The target was a DUF86 domain-containing protein from Lactococcus: MQHNRDLYYLEQMVYHAEEALEFFSQIDNSEERLFNDSLYQKGISKSLEQMGEMLAVGRISVELQERYNYIPWRAIKGYRNMGVHEYDRIDWSEVSALLKSELRGNIADLQMIIQKERRNKQL

The starting binder was a nanobody of 126 residues: QVQLVESGGGLVQAGDSLRLSCAASGRTSEIYVMAWFRQAPGKEREFVAAINLRSGKTYYADSVRGRFTISKDNAKNTVNLRMNSLKSEDTAIYYCAADVVSSLVQSFDEEAYDYWGQGTQVTVSS

Co-folded model of the target and the binder:
């Protein structure tokens, strides 16, 4: 039960992270567009918010998070605050840095974690 | 790990200006955000201002917007709070705080901050 729940939410986390990168690619990975295009800002912020929601209580377990402590879980959980009422507190320069470099590495790491955890389940 | 030391507090008259400084030492490369909080007698500690050290973006509580300015010294791990048009309501102990977690959304909640200074008293007399 808990192991299958972890895998489900890890896969959802990757899905939402990839969706954010897809939206960014639709604006040509342009920092200027990201800072000035409210439609894409809303789409990207929603994807990142959902990515963080996969760490809500009862979803991805603390035990898994401790096992893979090189993932910035605390930072990702903070993405949950990207709701509409928090919109003026978003640092779009930090979002740009995430989208341009850090997020792809996190996705690769999460995909490897998913692979390892599936292997452990079969044992 | 990280030590924070505030300075610049004191007694001033309403309408005066005052400049607070916060110096960070230790593992300062871990710091993403530095913030000021304040606590008046008998009240809960409240957010005042913050600056993201990487992006330079600043944030202010509504009660101080337009009167206070937070800034960073790029050559040092210090932040300053310039307080203009001080009011008696600004009387409080001012605390410097540091957040070592990269976040896309600035938090005004004290629970988001990992390190705290000892505080410096600001007293505004009428």
């Amino acid at each position: 039960m808990q192991h299958n729940r972890d895998l489900y939410y890890l896969e959802q986390m990757v899905y939402h992270a990839e969706e954010a990168l897809e939206f960014f690619s639709q604006i040509d990975n342009s920092e200027e567009r990201l800072f000035n295009d409210s439609l894409y800002q809303k789409g990207i912020s929603k994807s990142l918010e959902q990515m963080g929601e996969m760490l809500a209580v009862g979803r991805i377990s603390v035990e898994l998070q401790e096992r893979y402590n090189y993932i910035p879980w605390r930072a990702i959980k903070g993405y949950r605050n990207m709701g509409v009422h928090e919109y003026d507190r978003i640092d779009w320069s930090e979002v740009s840095a995430l989208l341009k470099s850090e997020l792809r590495g996190n996705i690769a790491d999460l995909q490897m974690i998913i692979q390892k955890e599936r292997r452990n389940k079969q044992l | 790990q990280v030590q924070l030391v505030e300075s610049g507090g004191g007694l001033v008259q309403a309408g005066d200006s005052l400049r607070l400084s916060c110096a960070a030492s230790g593992r300062t490369s871990e710091i993403y955000v530095m913030a000021w909080f304040r606590q008046a007698p008998g009240k809960e500690r409240e957010f005042v201002a913050a600056i993201n050290l990487r992006s330079g973006k600043t944030y202010y509580a509504d009660s101080v917007r337009g009167r206070f300015t937070i800034s960073k010294d790029n050559a040092k791990n210090t932040v300053n709070l310039r307080m203009n048009s001080l009011k008696s309501e600004d009387t409080a102990i001012y605390y410097c705080a540091a957040d070592v977690v990269s976040s896309l959304v600035q938090s005004f909640d004290e629970e988001a901050y990992d390190y705290w200074g000892q505080g410096t008293q600001v007293t505004v007399s009428s």

The site was a largely helical patch of the target, running from R74 to L98 and taking in loop residues I90 and D91. The nanobody's CDR2 met D91 and E94 with polar side chains. Its CDR3 laid L104 against Y79, M82, V95 and L98, paired backbones with R89 and D91, and reached R74 with D114. Numbering is sequential along each chain, not an antibody scheme. Every structure and outcome described here was computed, not measured.

## Trial 1: positions 103 and 106

The calculation favored two CDR3 mutations made together, S to Y at position 103 and Q to L at position 106. Serine had only grazed the target's E94, whereas tyrosine packed against it and hydrogen-bonded to the target's E102. L106 kept the backbone bond to R89. The longer reach of tyrosine may have helped, although two contacts elsewhere disappeared. This pair became the current lead.

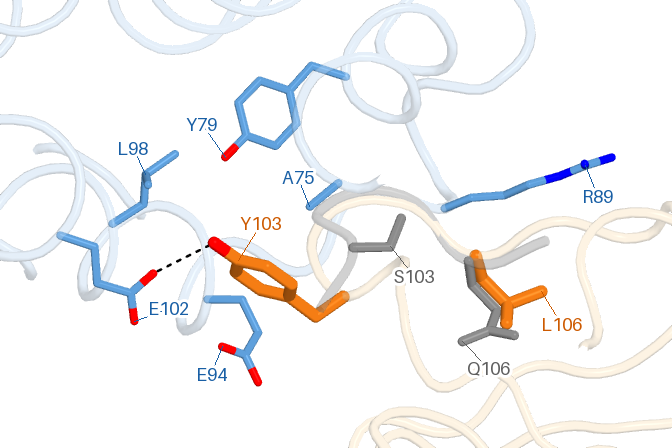
Mutations S to Y at position 103 and Q to L at position 106 near the target's R89, E94 and E102, with old side chains gray, new ones orange and target residues blue. In every panel, a dashed line is a polar contact in that particular model; the text counts only contacts that most of the models share.

## Trial 2: positions 55 and 104

With S to G at position 55 and L to T at position 104, the design came out far behind in the prediction. The binder's S55 had hydrogen-bonded to D91, and its L104 had nestled against Y79, E94 and V95. The variant could not be placed reliably on the target. Losing a hydroxyl, a large hydrophobic side chain or both may have been responsible.

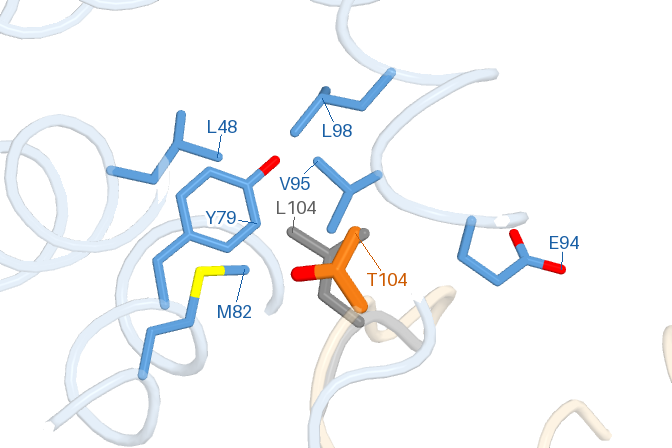
L to T at position 104, beside the target's Y79, M82, V95 and L98.

## Trial 3: positions 54 and 107

R to H at position 54, combined with S to D at position 107, was strongly disfavored. Arginine had formed a salt bridge with the target's E94, which the shorter, mostly neutral histidine hardly reached. Position 107 traded a glancing contact with R89 for a hydrogen bond to N81, apparently too little to compensate.

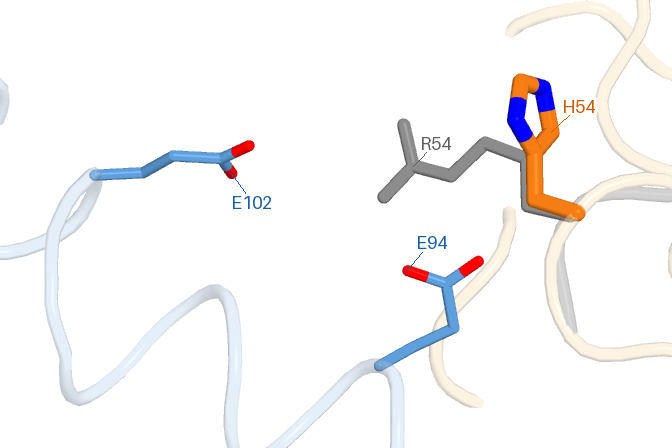
R to H at position 54, with the target's E94 and E102.

## Trial 4: positions 52 and 54

The prediction put N to R at position 52 with R to K at position 54 behind the current lead. Asparagine had bonded to the target's D91 and E94, while arginine paired with D91 and the R89 backbone. K54, though still positive, held no lasting contact, and the binder's S55 lost D91. The new salt bridge evidently did not repay this rearrangement of CDR2.

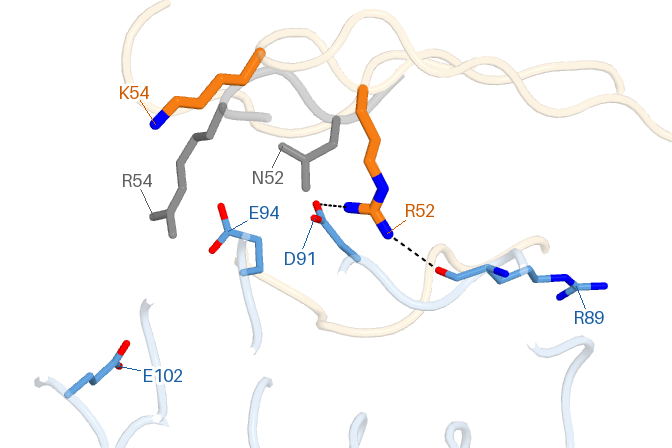
N to R at position 52 and R to K at position 54, near the target's R89, D91 and E94.

## Trial 5: positions 57 and 101

K to R at position 57 and V to A at position 101 were together heavily disfavored by the calculation. Lysine had rested on the target's D91, and valine on R74 and A75. No dependable pose emerged, so the contacts could not show whether the bulkier charged group or the smaller hydrophobic one mattered more.

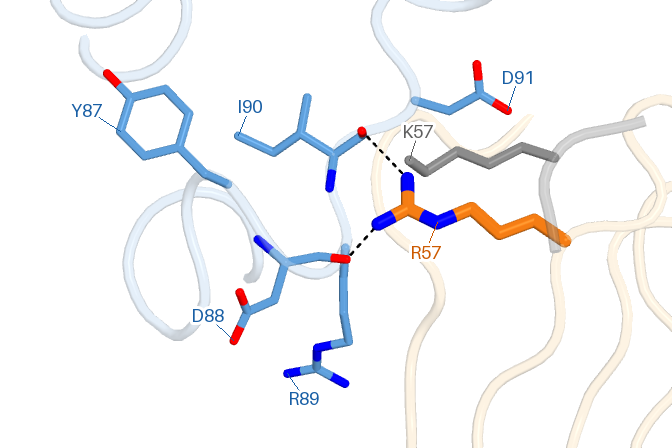
K to R at position 57, alongside target residues Y87 to D91.

## Trial 6: position 102

A single mutation, S to N at position 102, came out ahead in the prediction. The binder's serine had no consistent partner, and asparagine merely brushed the target's G78. Elsewhere, K57 gained packing on I90 and Y103 a hydrogen bond to Y79, suggesting an indirect benefit through how the loops sat. The mutation joined the current lead.

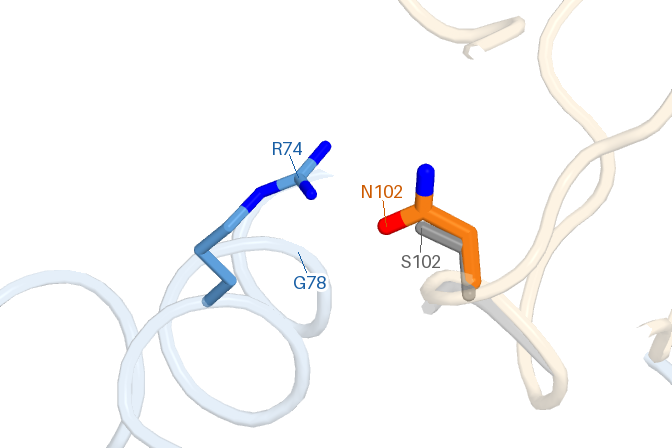
S to N at position 102, near the target's R74 and G78.

## Trial 7: positions 52 and 99

Next came N to S at position 52 and D to G at position 99, which the calculation favored. The smaller S52 kept the bond to the target's D91 but released E94, which the binder's N102 picked up. K57 gained contacts with D88 and R89, while Y103 left its earlier partners. Position 99 made no stable contact either way, so any effect there was probably on the shape of CDR3. Both mutations were carried forward.

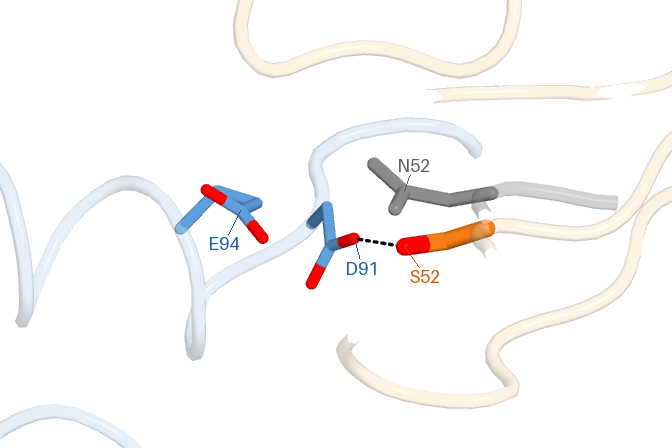
N to S at position 52, facing the target's D91 and E94.

## Trial 8: positions 52 and 106

S to Y at position 52 with L to Y at position 106 fell far behind in the prediction. Y106 added packing on the target's R89 and D91 and a hydrogen bond to D91. However, Y52 lost serine's bond to D91, S55 lost its own, and K57 let go of D88 and R89. Two large rings may have crowded CDR2 away from its partners.

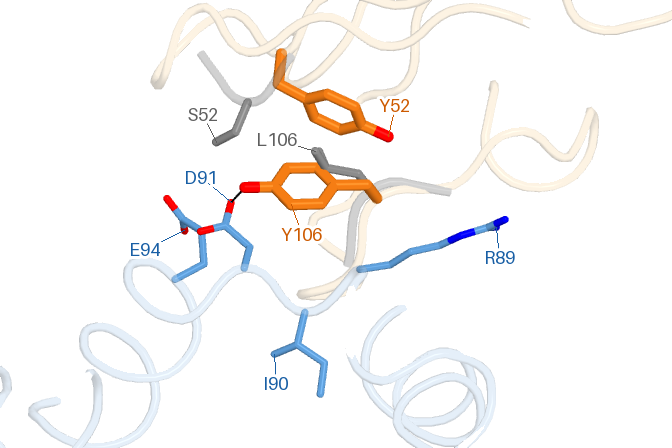
S to Y at position 52 and L to Y at position 106, around the target's R89, I90 and D91.

## Trial 9: position 114

On its own, D to Y at position 114 was sharply disfavored. Aspartate had formed a salt bridge with the target's R74. Tyrosine still hydrogen-bonded to that arginine and packed against it, but offered no negative charge, and the binder's V101, N102 and Y103 each lost a contact. The charge pair seemed to help hold CDR3 in place.

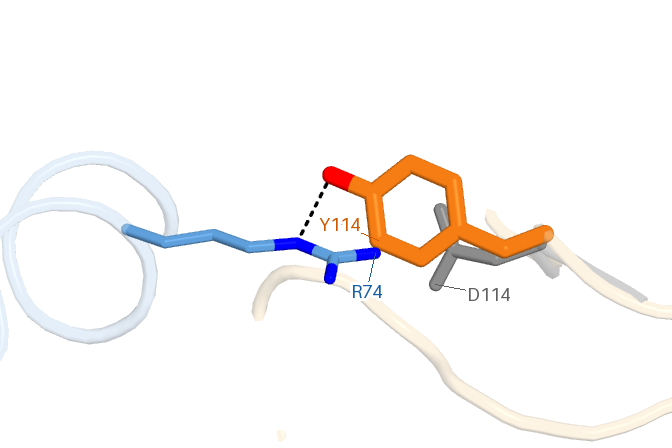
D to Y at position 114 beside the target's R74, with the old binder laid onto the new pose.

## Trial 10: positions 103 and 108

The calculation favored Y to F at position 103 together with F to M at position 108. By this stage the ring at 103 lay on the target's R74, A75 and G78, and phenylalanine kept that packing while giving up a hydrogen bond to R74. Methionine packed on R89, as its predecessor had. The hydroxyl appeared dispensable, but the contacts did not explain the gain. This design became the current lead.

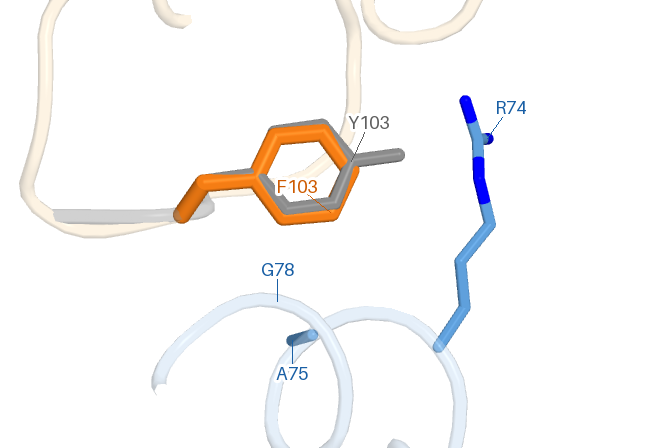
Y to F at position 103, against the target's R74, A75 and G78.

## Trial 11: positions 52 and 103

Pairing S to T at position 52 with F to V at position 103 left the design far behind in the prediction. Threonine preserved the bond to the target's D91, but valine touched only G78, abandoning R74 and A75. Glycine leaves an open patch on a helix, which a broad ring probably covered better than a short branched side chain.

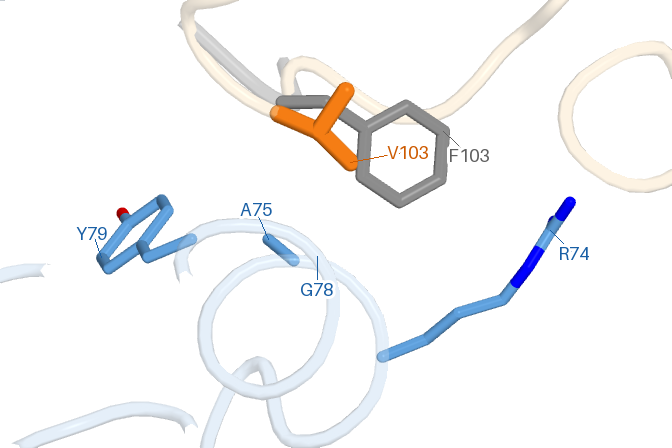
F to V at position 103, with the target's R74, A75, G78 and Y79.

## Trial 12: positions 54 and 55

R to S at position 54 and S to T at position 55 were jointly disfavored. The salt bridge to the target's E94 became a neutral hydrogen bond. T55 held D91 and added packing, but the binder's S52 lost its bond to D91. The added packing seemingly could not offset the weakened polar network.

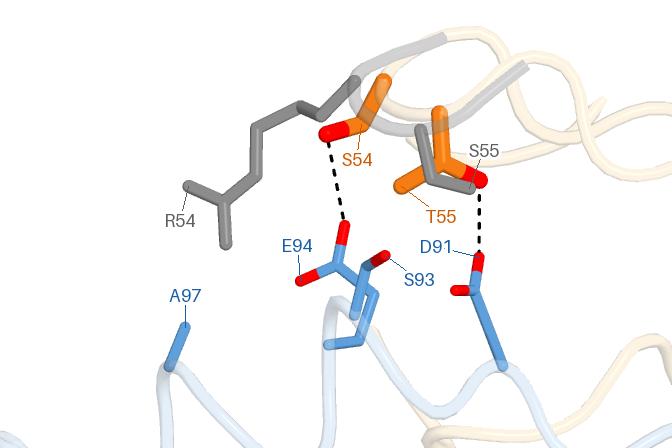
R to S at position 54 and S to T at position 55, near the target's D91, S93 and E94.

## Trial 13: positions 54 and 106

When R to S at position 54 was combined with L to A at position 106, the design came out far behind. Serine again replaced the E94 salt bridge with a hydrogen bond, and alanine lost the backbone pairing with the target's R89. The binder's S52 and K57 also shed contacts. The steeper fall than in trial 12 hinted that leucine helped support this region.

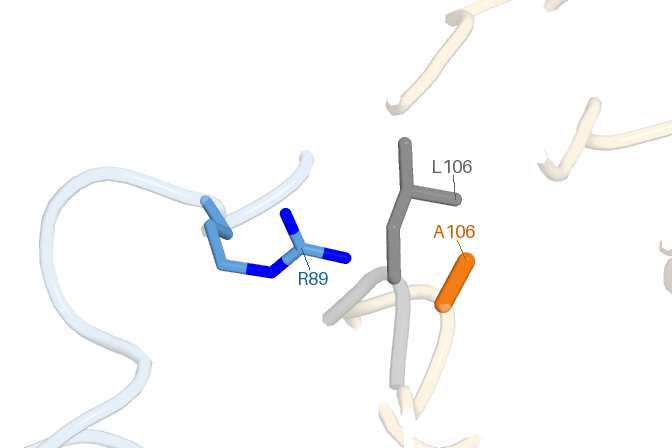
L to A at position 106, next to the target's R89.

## Trial 14: positions 55 and 108

The calculation disfavored S to N at position 55 with M to E at position 108. Asparagine kept the target's D91 and added S93, and glutamate added a salt bridge to the packing on R89, yet the binder's S52 lost D91. Exposed salt bridges must compete with water, so this one may have been worth little.

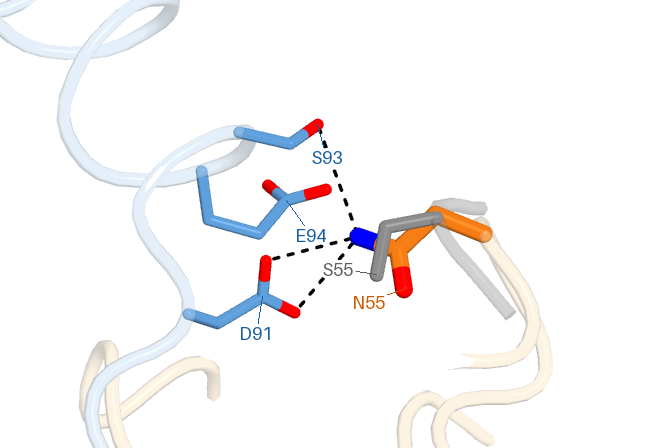
S to N at position 55, with the target's D91, S93 and E94.

## Trial 15: positions 103 and 106

F to I at position 103 and L to A at position 106 ended far behind the current lead in the prediction. Isoleucine covered the target's A75 and G78 but missed R74. Alanine retained the backbone pairing with R89 this time, though the binder's K57 lost its hold on D88, R89 and I90. New bonds to the target's E86 apparently did not make up for the two smaller side chains.

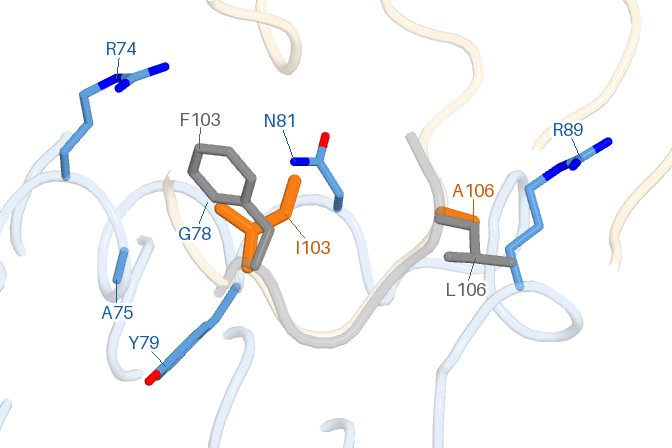
F to I at position 103 and L to A at position 106, near the target's R74, A75, G78 and R89.

## Trial 16: position 55

S to V at position 55, made alone, was disfavored by the calculation. Serine's hydrogen bond to the target's D91 gave way to packing on S93. Valine cannot donate a side-chain hydrogen bond, so the loss of that link was the likely cost.

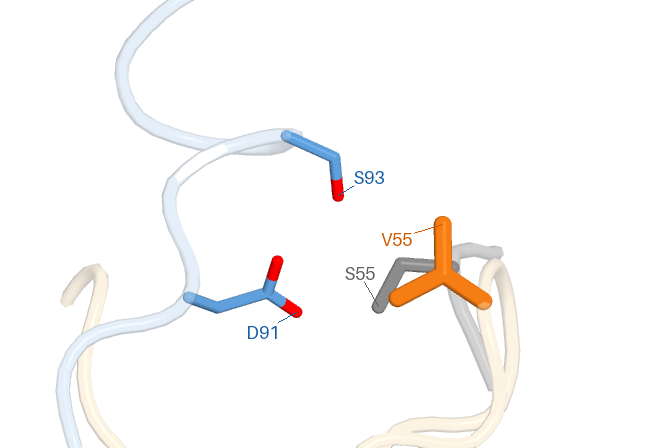
S to V at position 55, beside the target's D91 and S93.

## Trial 17: positions 52 and 106

The prediction placed S to L at position 52 with L to I at position 106 behind the current lead. I106 kept both bonds to the target's R89 and added packing, while L52 only leaned on D91, where serine had hydrogen-bonded. A nonpolar group was probably a poor partner for that carboxylate.

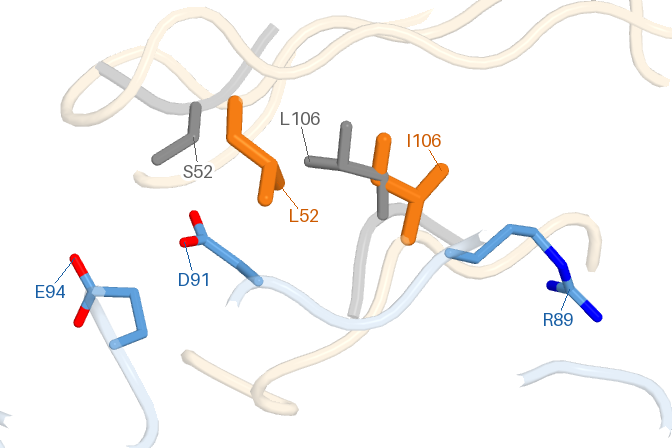
S to L at position 52 and L to I at position 106, near the target's R89, D91 and E94.

## What the target wanted

The best design overall came from trial 10: QVQLVESGGGLVQAGDSLRLSCAASGRTSEIYVMAWFRQAPGKEREFVAAISLRSGKTYYADSVRGRFTISKDNAKNTVNLRMNSLKSEDTAIYYCAAGVVNFLVLSMDEEAYDYWGQGTQVTVSS

It carried S52, G99, N102, F103, L106 and M108, came out far ahead of the start in the prediction, and had a confidently modelled interface.

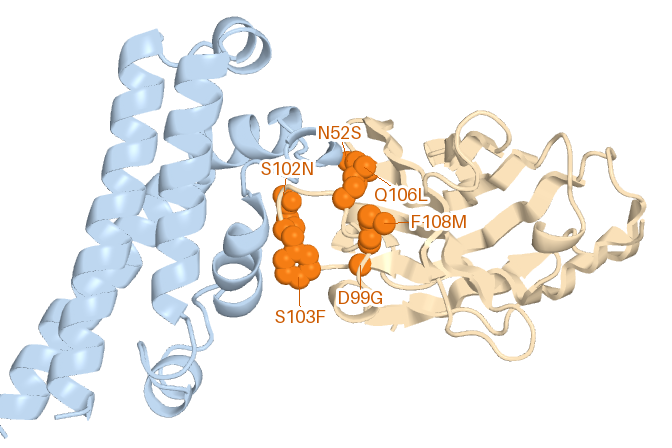
The final complex, with the target pale blue, the binder pale orange and side chains that differ from the start as orange spheres.

In CDR2, the predictions favored small hydroxyl groups at 52 and 55 for the target's D91, arginine at 54 for E94, and K57 and Y59 along the stretch around R89. In CDR3, they favored asparagine at 102 near E94, an aromatic ring at 103 over R74, A75 and G78, and an acid at 114 opposite R74. Hydrophobic V101, L104, V105, L106 and M108 completed the modelled interface, with the backbones of 104 and 106 bonded to D91 and R89.

The calculation disfavored designs that enlarged 52 or 55, broke the salt bridges at 54 or 114, or shrank the hydrophobic side chains at 101, 103, 104 or 106. Only the lessons at 55, 102 and 114 rested on single mutations, and the others were inferred from pairs. Added contacts often failed to help when existing ones were lost.